# Side-chain swaps in a nanobody designed against a DUF2922 protein

Target, a DUF2922 domain-containing protein from Carnobacteriaceae: MAKSLELRFGTSLGKTKAMSVKDPILNLTTEKAQQAMNSIISLNMFQLEGANPYATVVGARYVERVVEDIFEVE

Starting nanobody (VHH): QVQLVESGGGSVQPGGSLRLSCVVSGYSISDLAKGWFRQVPGKGLEWVSGIDPEAIVTYYADSVKGRFTISQDNAKNTVYLQMNSLKPEDTAMYYCAAREIGEYYYSGRYYWGKGTQVTVSS

Structure prediction before any mutation:
């Protein structure tokens, strides 16, 4: 089960929006993760229409899903 | 000074593929937030995809996820957009855009290319 990176942003409407990155660089420092998230906010400030979905940084985390089979029928 | 030059547009049938290139001069792409936008005549600009300066994250509009891939080549100072499974709805002028990383949020200067036309017709 591969890890994913979940980037959590606050929207301009006060909600949280998550972005999932597959096959992420592992062991990101807080500084590197925040710099990447700030660049996403900066680029997406092109508010073409509607609310800004990437307005503030909330957090970043690695997510790993573990599956243990009890049995499997062939 | 800073120039963004897109290429790779053209006409293609539905289901086809195109690869757009954006060659950047006058600034290192590893120090820029970068992305692709598109415009259908009579509508506003629509954000398509983005990549952070160090290419830690690639991200996409819902309408193109799974079909488009953004990447960059630092040695060629070039950003790419691989477009697969193209649909008539993808017909638009495609623009490469970049933004300087400022000391604070929201302070960096924007740069835009002139655009490259993508036409998907059956």
């Amino acid at each position: 089960m591969a890890k994913s990176l979940e980037l959590r942003f606050g929207t301009s409407l006060g909600k949280t929006k998550a972005m999932s990155v597959k096959d992420p660089i592992l062991n990101l420092t807080t500084e590197k993760a925040q710099q990447a998230m700030n660049s996403i906010i900066s680029l997406n400030m092109f508010q073409l229409e509607g609310a800004n979905p990437y307005a503030t940084v909330v957090g970043a985390r690695y997510v790993e899903r573990v599956v243990e089979d009890i049995f499997e029928v062939e | 000074q800073v120039q963004l030059v897109e290429s790779g547009g053209g006409s293609v049938q539905p289901g086809g593929s195109l690869r757009l290139s954006c060659v950047v001069s006058g600034y290192s792409i590893s120090d820029l937030a970068k992305g692709w936008f598109r415009q259908v005549p009579g509508k506003g600009l629509e954000w398509v995809s983005g990549i952070d300066p160090e290419a830690i994250v690639t991200y996409y509009a819902d309408s193109v996820k799974g079909r488009f891939t953004i990447s960059q080549d630092n040695a060629k100072n070039t950003v790419y957009l691989q477009m697969n499974s193209l649909k008539p709805e993808d017909t638009a002028m495609y623009y490469c855009a970049a933004r300087e990383i400022g000391e604070y949020y929201y302070s960096g200067r924007y740069y835009w290319g002139k655009g490259t036309q993508v036409t998907v017709s059956s």

The target site comprised helical residues between K32 and M45, the following F46–E49 loop, and a hydrophobic patch of strand and loop residues including L7, M19, V21 and L28. Numbering is sequential along each chain and follows no antibody scheme. All structures and outcomes were computed, with no measured affinities behind them.

1. Assuming the binder acquired Y59R, the complex was predicted to be less stable. In CDR2, Y59 had rested against target M19 and I40 and hydrogen-bonded to target N44. The variant could not be placed reliably, perhaps because a flexible, charged side chain suited that nonpolar surface poorly. The starting design remained the current lead.

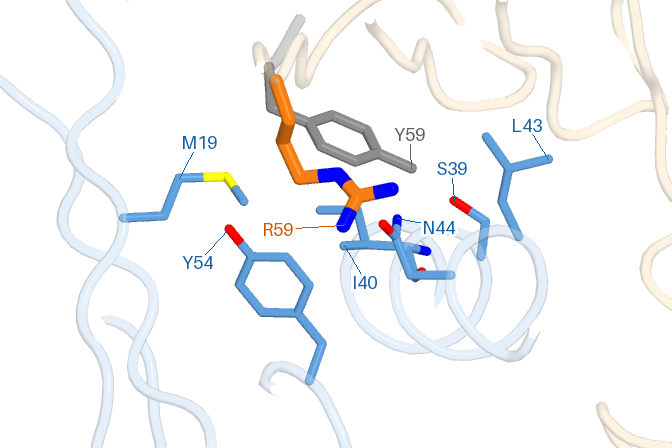
Y59R overlaid on the earlier pose near target M19, I40 and N44, with the old side chain gray, the new one orange and target residues blue. In every panel, a dashed line is a polar contact in that particular model; the text goes by what most predictions agree on, which may be fewer bonds.

2. The binder with V57W was expected to bind less avidly than the current lead. V57 in CDR2 had nestled among target L7, V21 and I40. No dependable binding mode emerged with tryptophan, suggesting that this hydrophobic patch lacked room for an indole ring.

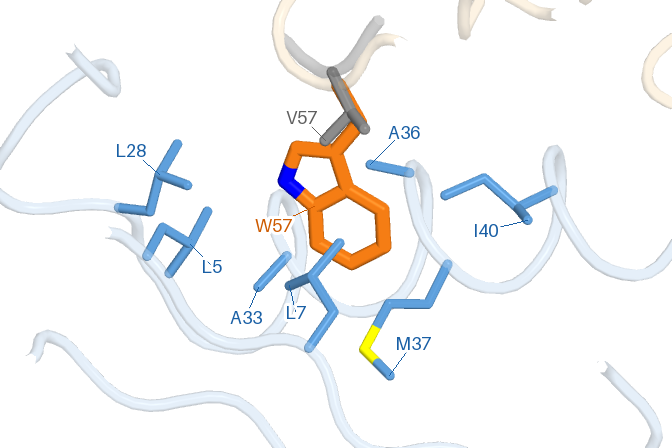
V57W overlaid on the earlier pose near target L5, L7 and I40.

3. When I56V + Y106I was modeled, the complex was destabilized. I56 in CDR2 had touched target I25, L28 and A36, while Y106 in CDR3 had covered target M45. Both swaps removed packing surface, but the variant's placement was uncertain and neither could be blamed alone.

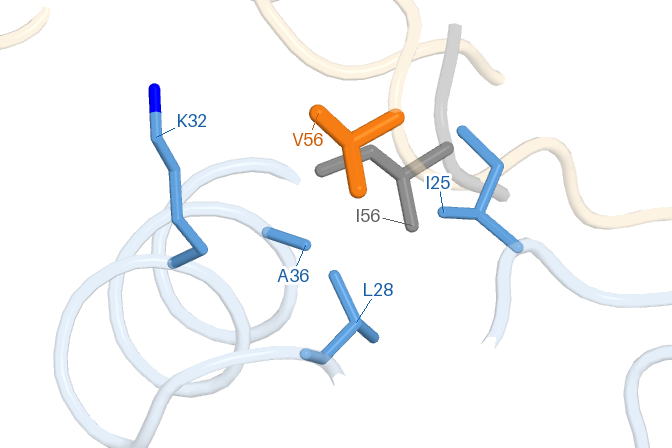
I56V beside target I25, L28, K32 and A36.

4. I101L: essentially no change in predicted binding. Either isomer at this CDR3 position lay against target S39, so the branching of the side chain seemed to matter little. The swap was not kept.

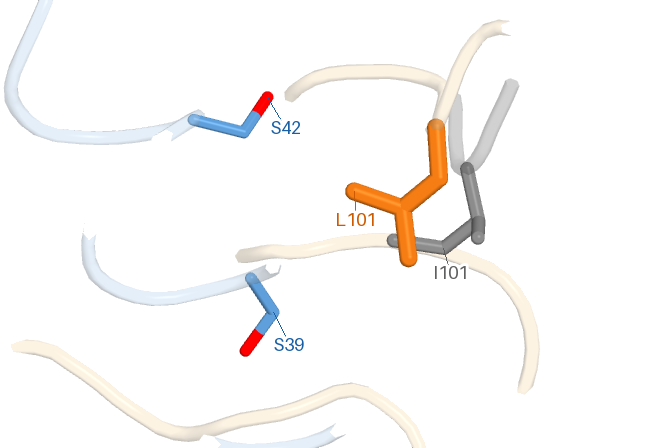
I101L beside target S39 and S42.

5. For K34F + Y105V, predicted affinity was diminished versus the current lead. K34 in CDR1 had only grazed target L43, whereas Y105 in CDR3 had leaned on target N38 and I41. Valine may have been too short to replace that ring, although the second swap and the lack of a reliable structure left the cause open.

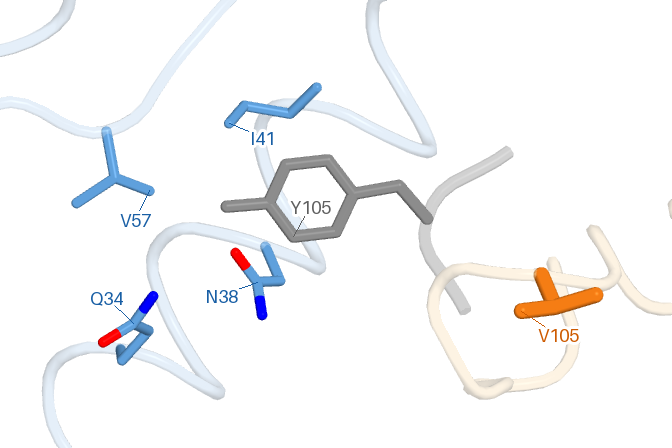
Y105V overlaid on the earlier pose near target Q34, N38 and I41.

6. Carrying G35Y + D52S, the binder was predicted to bind far better and became the current lead. G35 in CDR1 had scarcely reached target L43; tyrosine hydrogen-bonded to the backbone of target S39 and packed against target L43 and F46. In CDR2, S52 touched target A36 as aspartate had.

The framework also engaged further: binder F37 met target L48, binder W47 met target L43, and binder L45 formed a backbone-to-backbone hydrogen bond with target E49. Binder P53, V57 and Y59 lost their respective links to target S39, I40 and N44. Tyrosine plausibly filled a gap, but this step did not separate the two swaps.

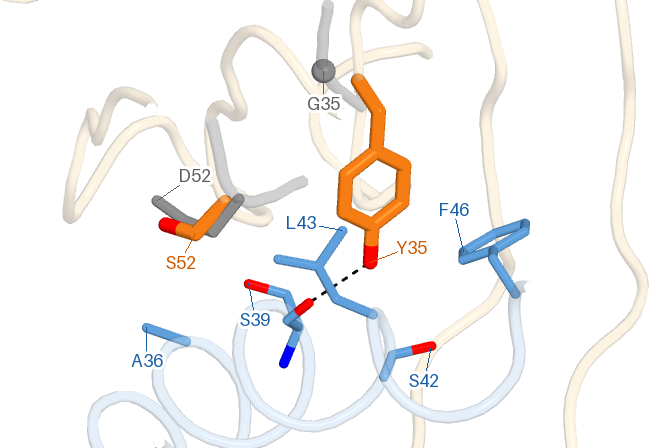
G35Y + D52S beside target A36, S39, L43 and F46.

7. With Y35N + Y105T, the complex was predicted to be less stable than that of the current lead. Binder N35 lost the hydrogen bond and packing of the tyrosine, and binder T105 gave up the hold on target N38, I41 and S42. The framework links from F37 to target L48 and from L45 to target E49 also disappeared. Either missing ring could have contributed.

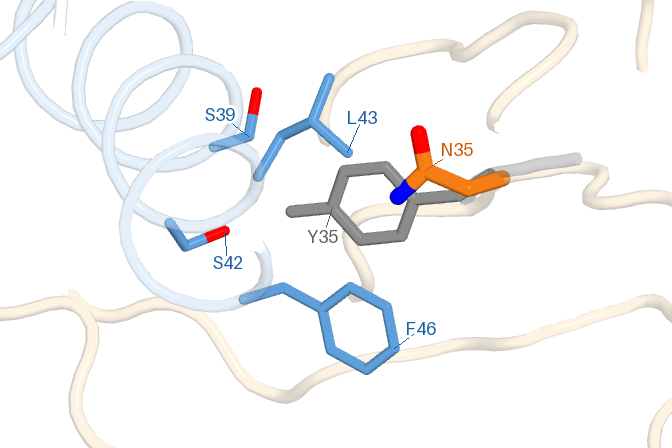
Y35N beside target S39, S42, L43 and F46.

8. The binder with A55M was expected to bind more avidly than the current lead, which it replaced. Both alanine and methionine at this CDR2 position merely brushed target I25, so the contacts did not explain the gain.

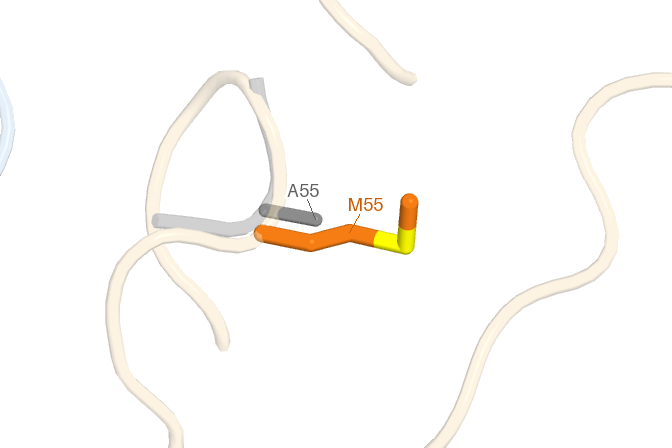
A55M, with no target residue near enough to be drawn.

9. When R99N was modeled, the complex lost stability. R99 in CDR3 had hydrogen-bonded to target S42 and lain against target M45. Asparagine hardly reached that serine, and a new hydrogen bond to it from binder Y35 did not compensate. Arginine's length probably allowed it to provide both polar and nonpolar contact.

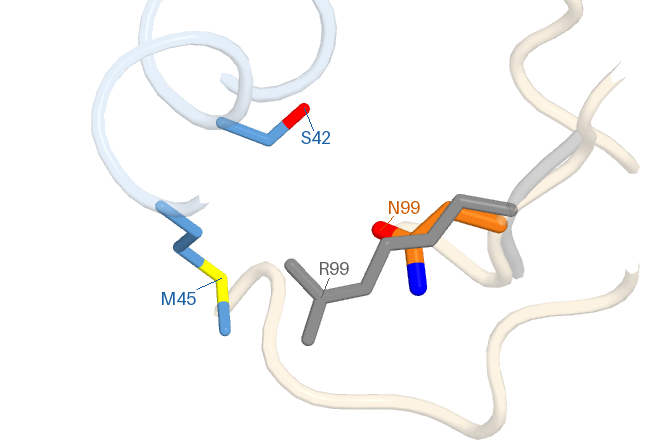
R99N beside target S42 and M45.

10. E103K + Y110D: a better predicted binder, adopted as the current lead. In CDR3, E103 had pressed against target E31, bringing two negative charges together, whereas K103 only skimmed target N38. Binder Y110 had held no steady contact in the preceding lead, and D110 only just reached target F46. Relief of repulsion was a likely explanation, though neither swap was tested alone.

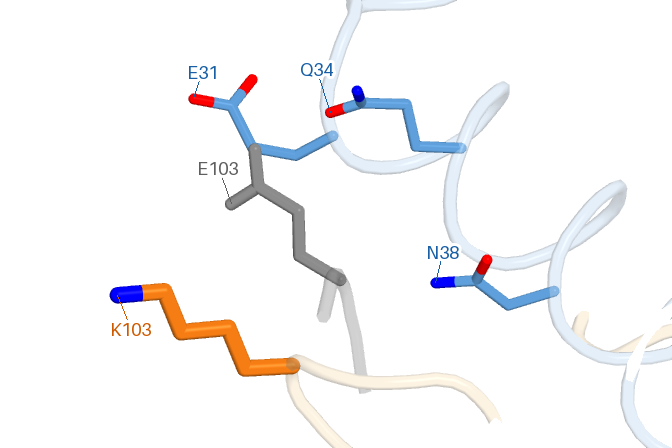
E103K beside target E31, Q34 and N38.

11. For A33G + S52D, computed affinity fell below that of the current lead. Removing the methyl group of A33 in CDR1 nearly abolished its contact with target S39, while binder D52 still touched target A36. New hydrogen bonds from binder Y59 to target S39 and from the binder G102 backbone to target N38 did not offset the change. Lost packing, or the cost of a charge beside a nonpolar residue, may have been responsible.

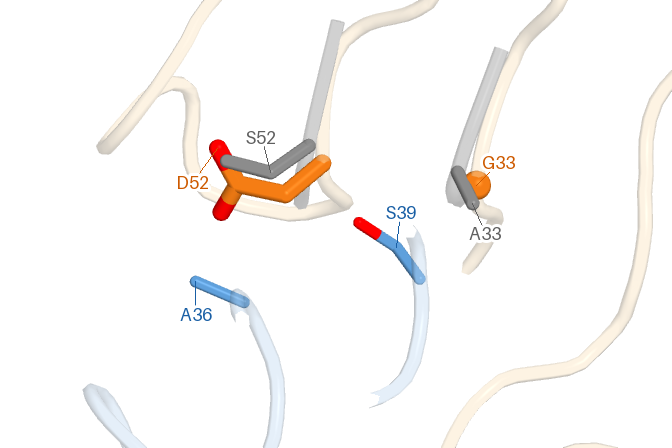
A33G + S52D beside target A36 and S39.

12. Carrying Y105S + D110Y, the binder was predicted to bind worse than the current lead. Binder Y105 had spanned target N38, I41 and M45, with a backbone hydrogen bond to target S42; serine kept only a glancing contact with target N38. The restored binder Y110 settled against target F46, but that added contact did not rescue the pair.

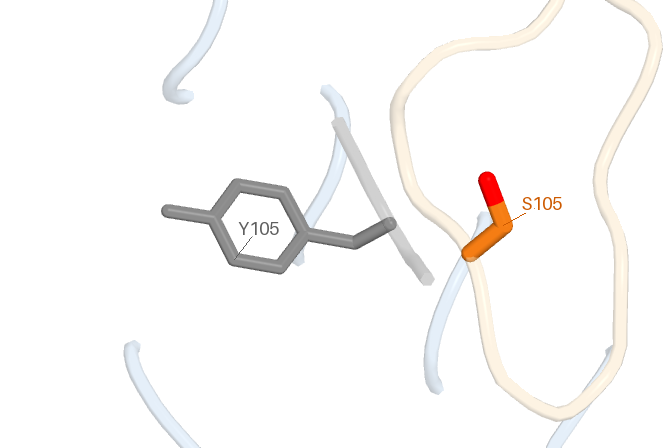
Y105S with the old binder overlaid on the new pose and no target residue near enough to be drawn.

13. Assuming the binder acquired Y35N + I101N, the complex was predicted to be far less stable. Binder Y35 had engaged target S39, L43 and F46, and binder I101 had covered target Q35, N38 and S39. No credible docking remained, possibly because two supports along the same helix had become short and polar at once.

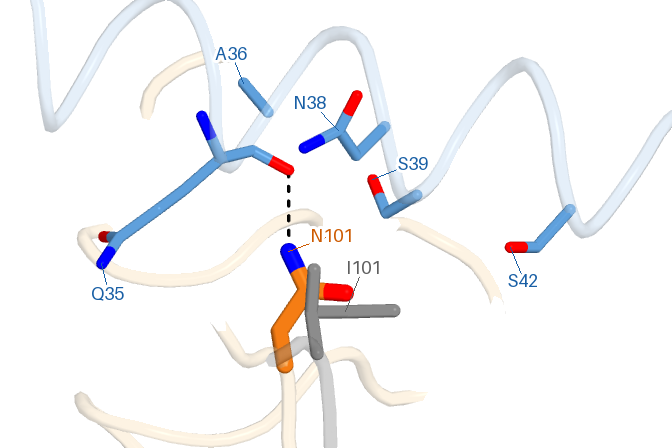
I101N beside target Q35, N38 and S39.

14. The binder with S52I + D110F was expected to bind far less avidly than the current lead. Binder S52 had sat against target A36, and binder D110 at the fringe of target F46. Both swaps put hydrophobic bulk in place of a small polar group, and the resulting structure was too uncertain to show what either did.

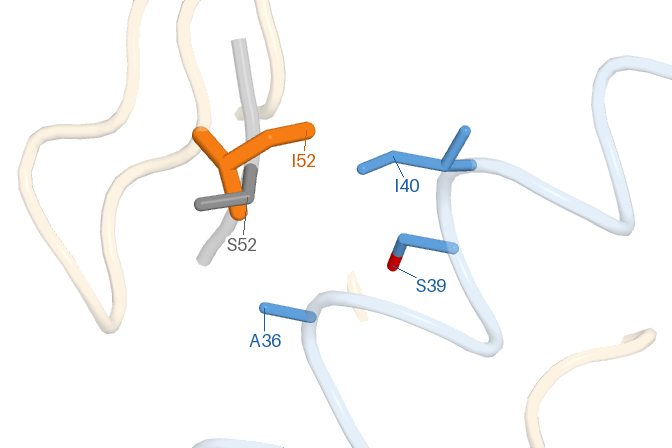
S52I beside target A36, S39 and I40.

15. When Y35G was modeled, the complex was strongly destabilized. Glycine lost the hydrogen bond to target S39 and the packing against target L43 and F46. Binder F37, L45 and W47 also lost the contacts gained in step 6, although W47 found target Q47 and binder P53 regained target S39. This reversion isolated the tyrosine's large contribution and suggested that it helped seat the framework.

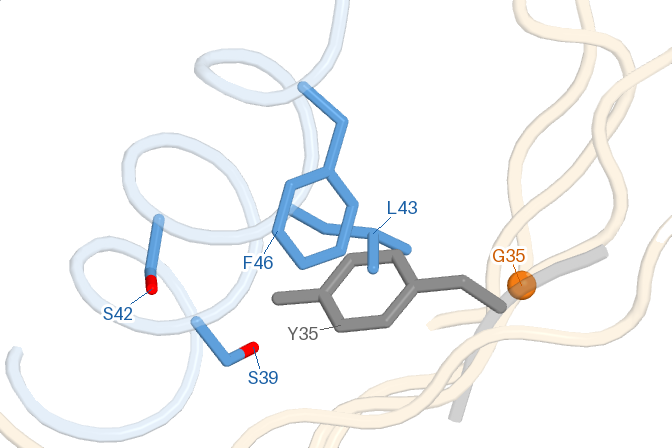
Y35G beside target S39, S42, L43 and F46.

16. S52I: a far worse predicted binder. Serine had fitted against target A36, and isoleucine alone left the binder without a trustworthy placement, so this swap could have accounted for step 14. Because serine and aspartate had both been accommodated, a bulkier, β-branched side chain probably crowded the target helix.

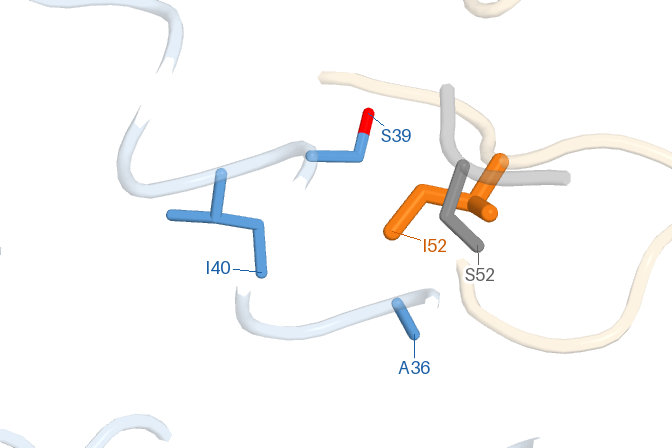
S52I next to target A36, S39 and I40.

17. For Y35G + M55A, predicted affinity was greatly diminished versus the current lead. Binder G35 again retained only a faint contact with target L43, and binder F37 and L45 released the target's L48–E49 segment. Binder P53, I56 and R99 gained contacts with target S39, I25 and S42, respectively, without making up the loss. Binder residue 55 stayed peripheral, and its effect could not be separated from that of Y35G.

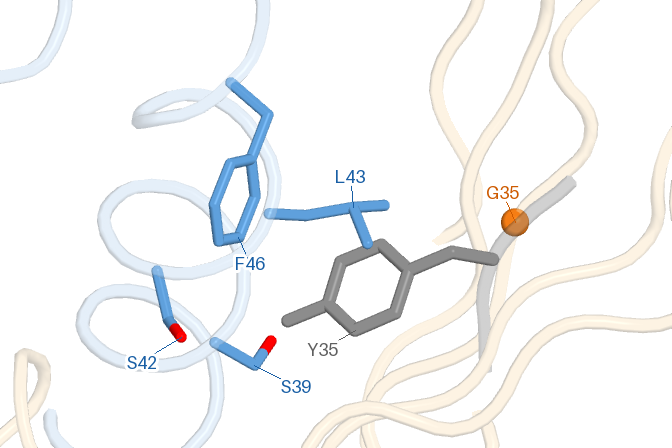
Y35G next to target S39, S42, L43 and F46.

18. Carrying Y35R, the binder was predicted to bind worse than the current lead. Arginine kept the hydrogen bond to the target S39 backbone and the contact with target L43, and added a hydrogen bond to target S42, but no longer packed against target F46. Binder Y59 traded its own bond to target S39 for contact with target L43. A long hydrogen-bond donor thus appeared to replace only part of what the aromatic ring supplied.

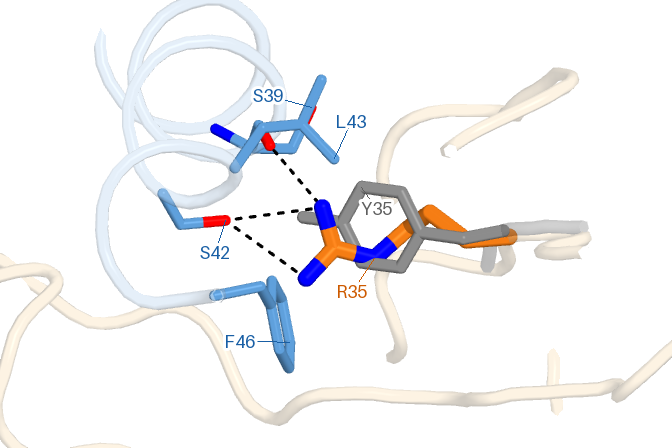
Y35R beside target S39, S42, L43 and F46.

The best design was that of step 10, carrying G35Y + D52S + A55M + E103K + Y110D. It was predicted to bind far better than the start, with moderate confidence in the modeled interface.

Final sequence: QVQLVESGGGSVQPGGSLRLSCVVSGYSISDLAKYWFRQVPGKGLEWVSGISPEMIVTYYADSVKGRFTISQDNAKNTVYLQMNSLKPEDTAMYYCAAREIGKYYYSGRDYWGKGTQVTVSS

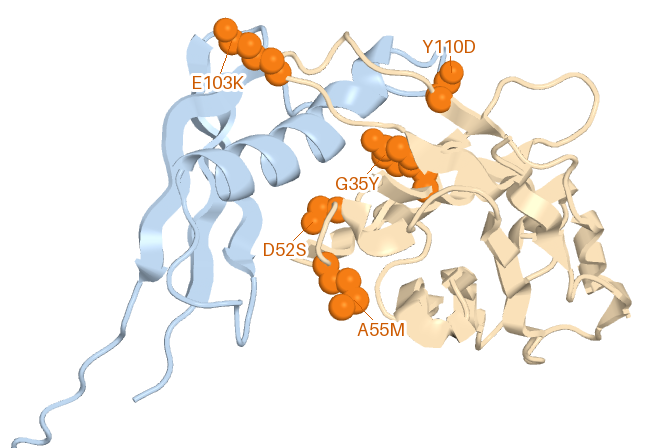
The final complex, with the target pale blue, the binder pale orange and side chains that differ from the start as orange spheres.

Overall, the predictions favored tyrosine at binder position 35, where it hydrogen-bonded to the target S39 backbone and covered target L43 and F46, with framework F37, L45, W47 and W112 gathered around the adjoining target loop. In CDR2 they favored a small serine at 52, a compact valine at 57 and tyrosine at 59; methionine at 55 helped for no evident reason. In CDR3 they favored the reach of R99 and accepted isoleucine or leucine at 101. Support for binder A33, I56, Y105 and Y106, and for keeping negative charge away from target E31, came only from paired swaps. The predictions argued against shortening binder residues 35 or 99, adding hydrophobic bulk at 52 or 57, and replacing the tyrosines at 35 or 59 with arginine.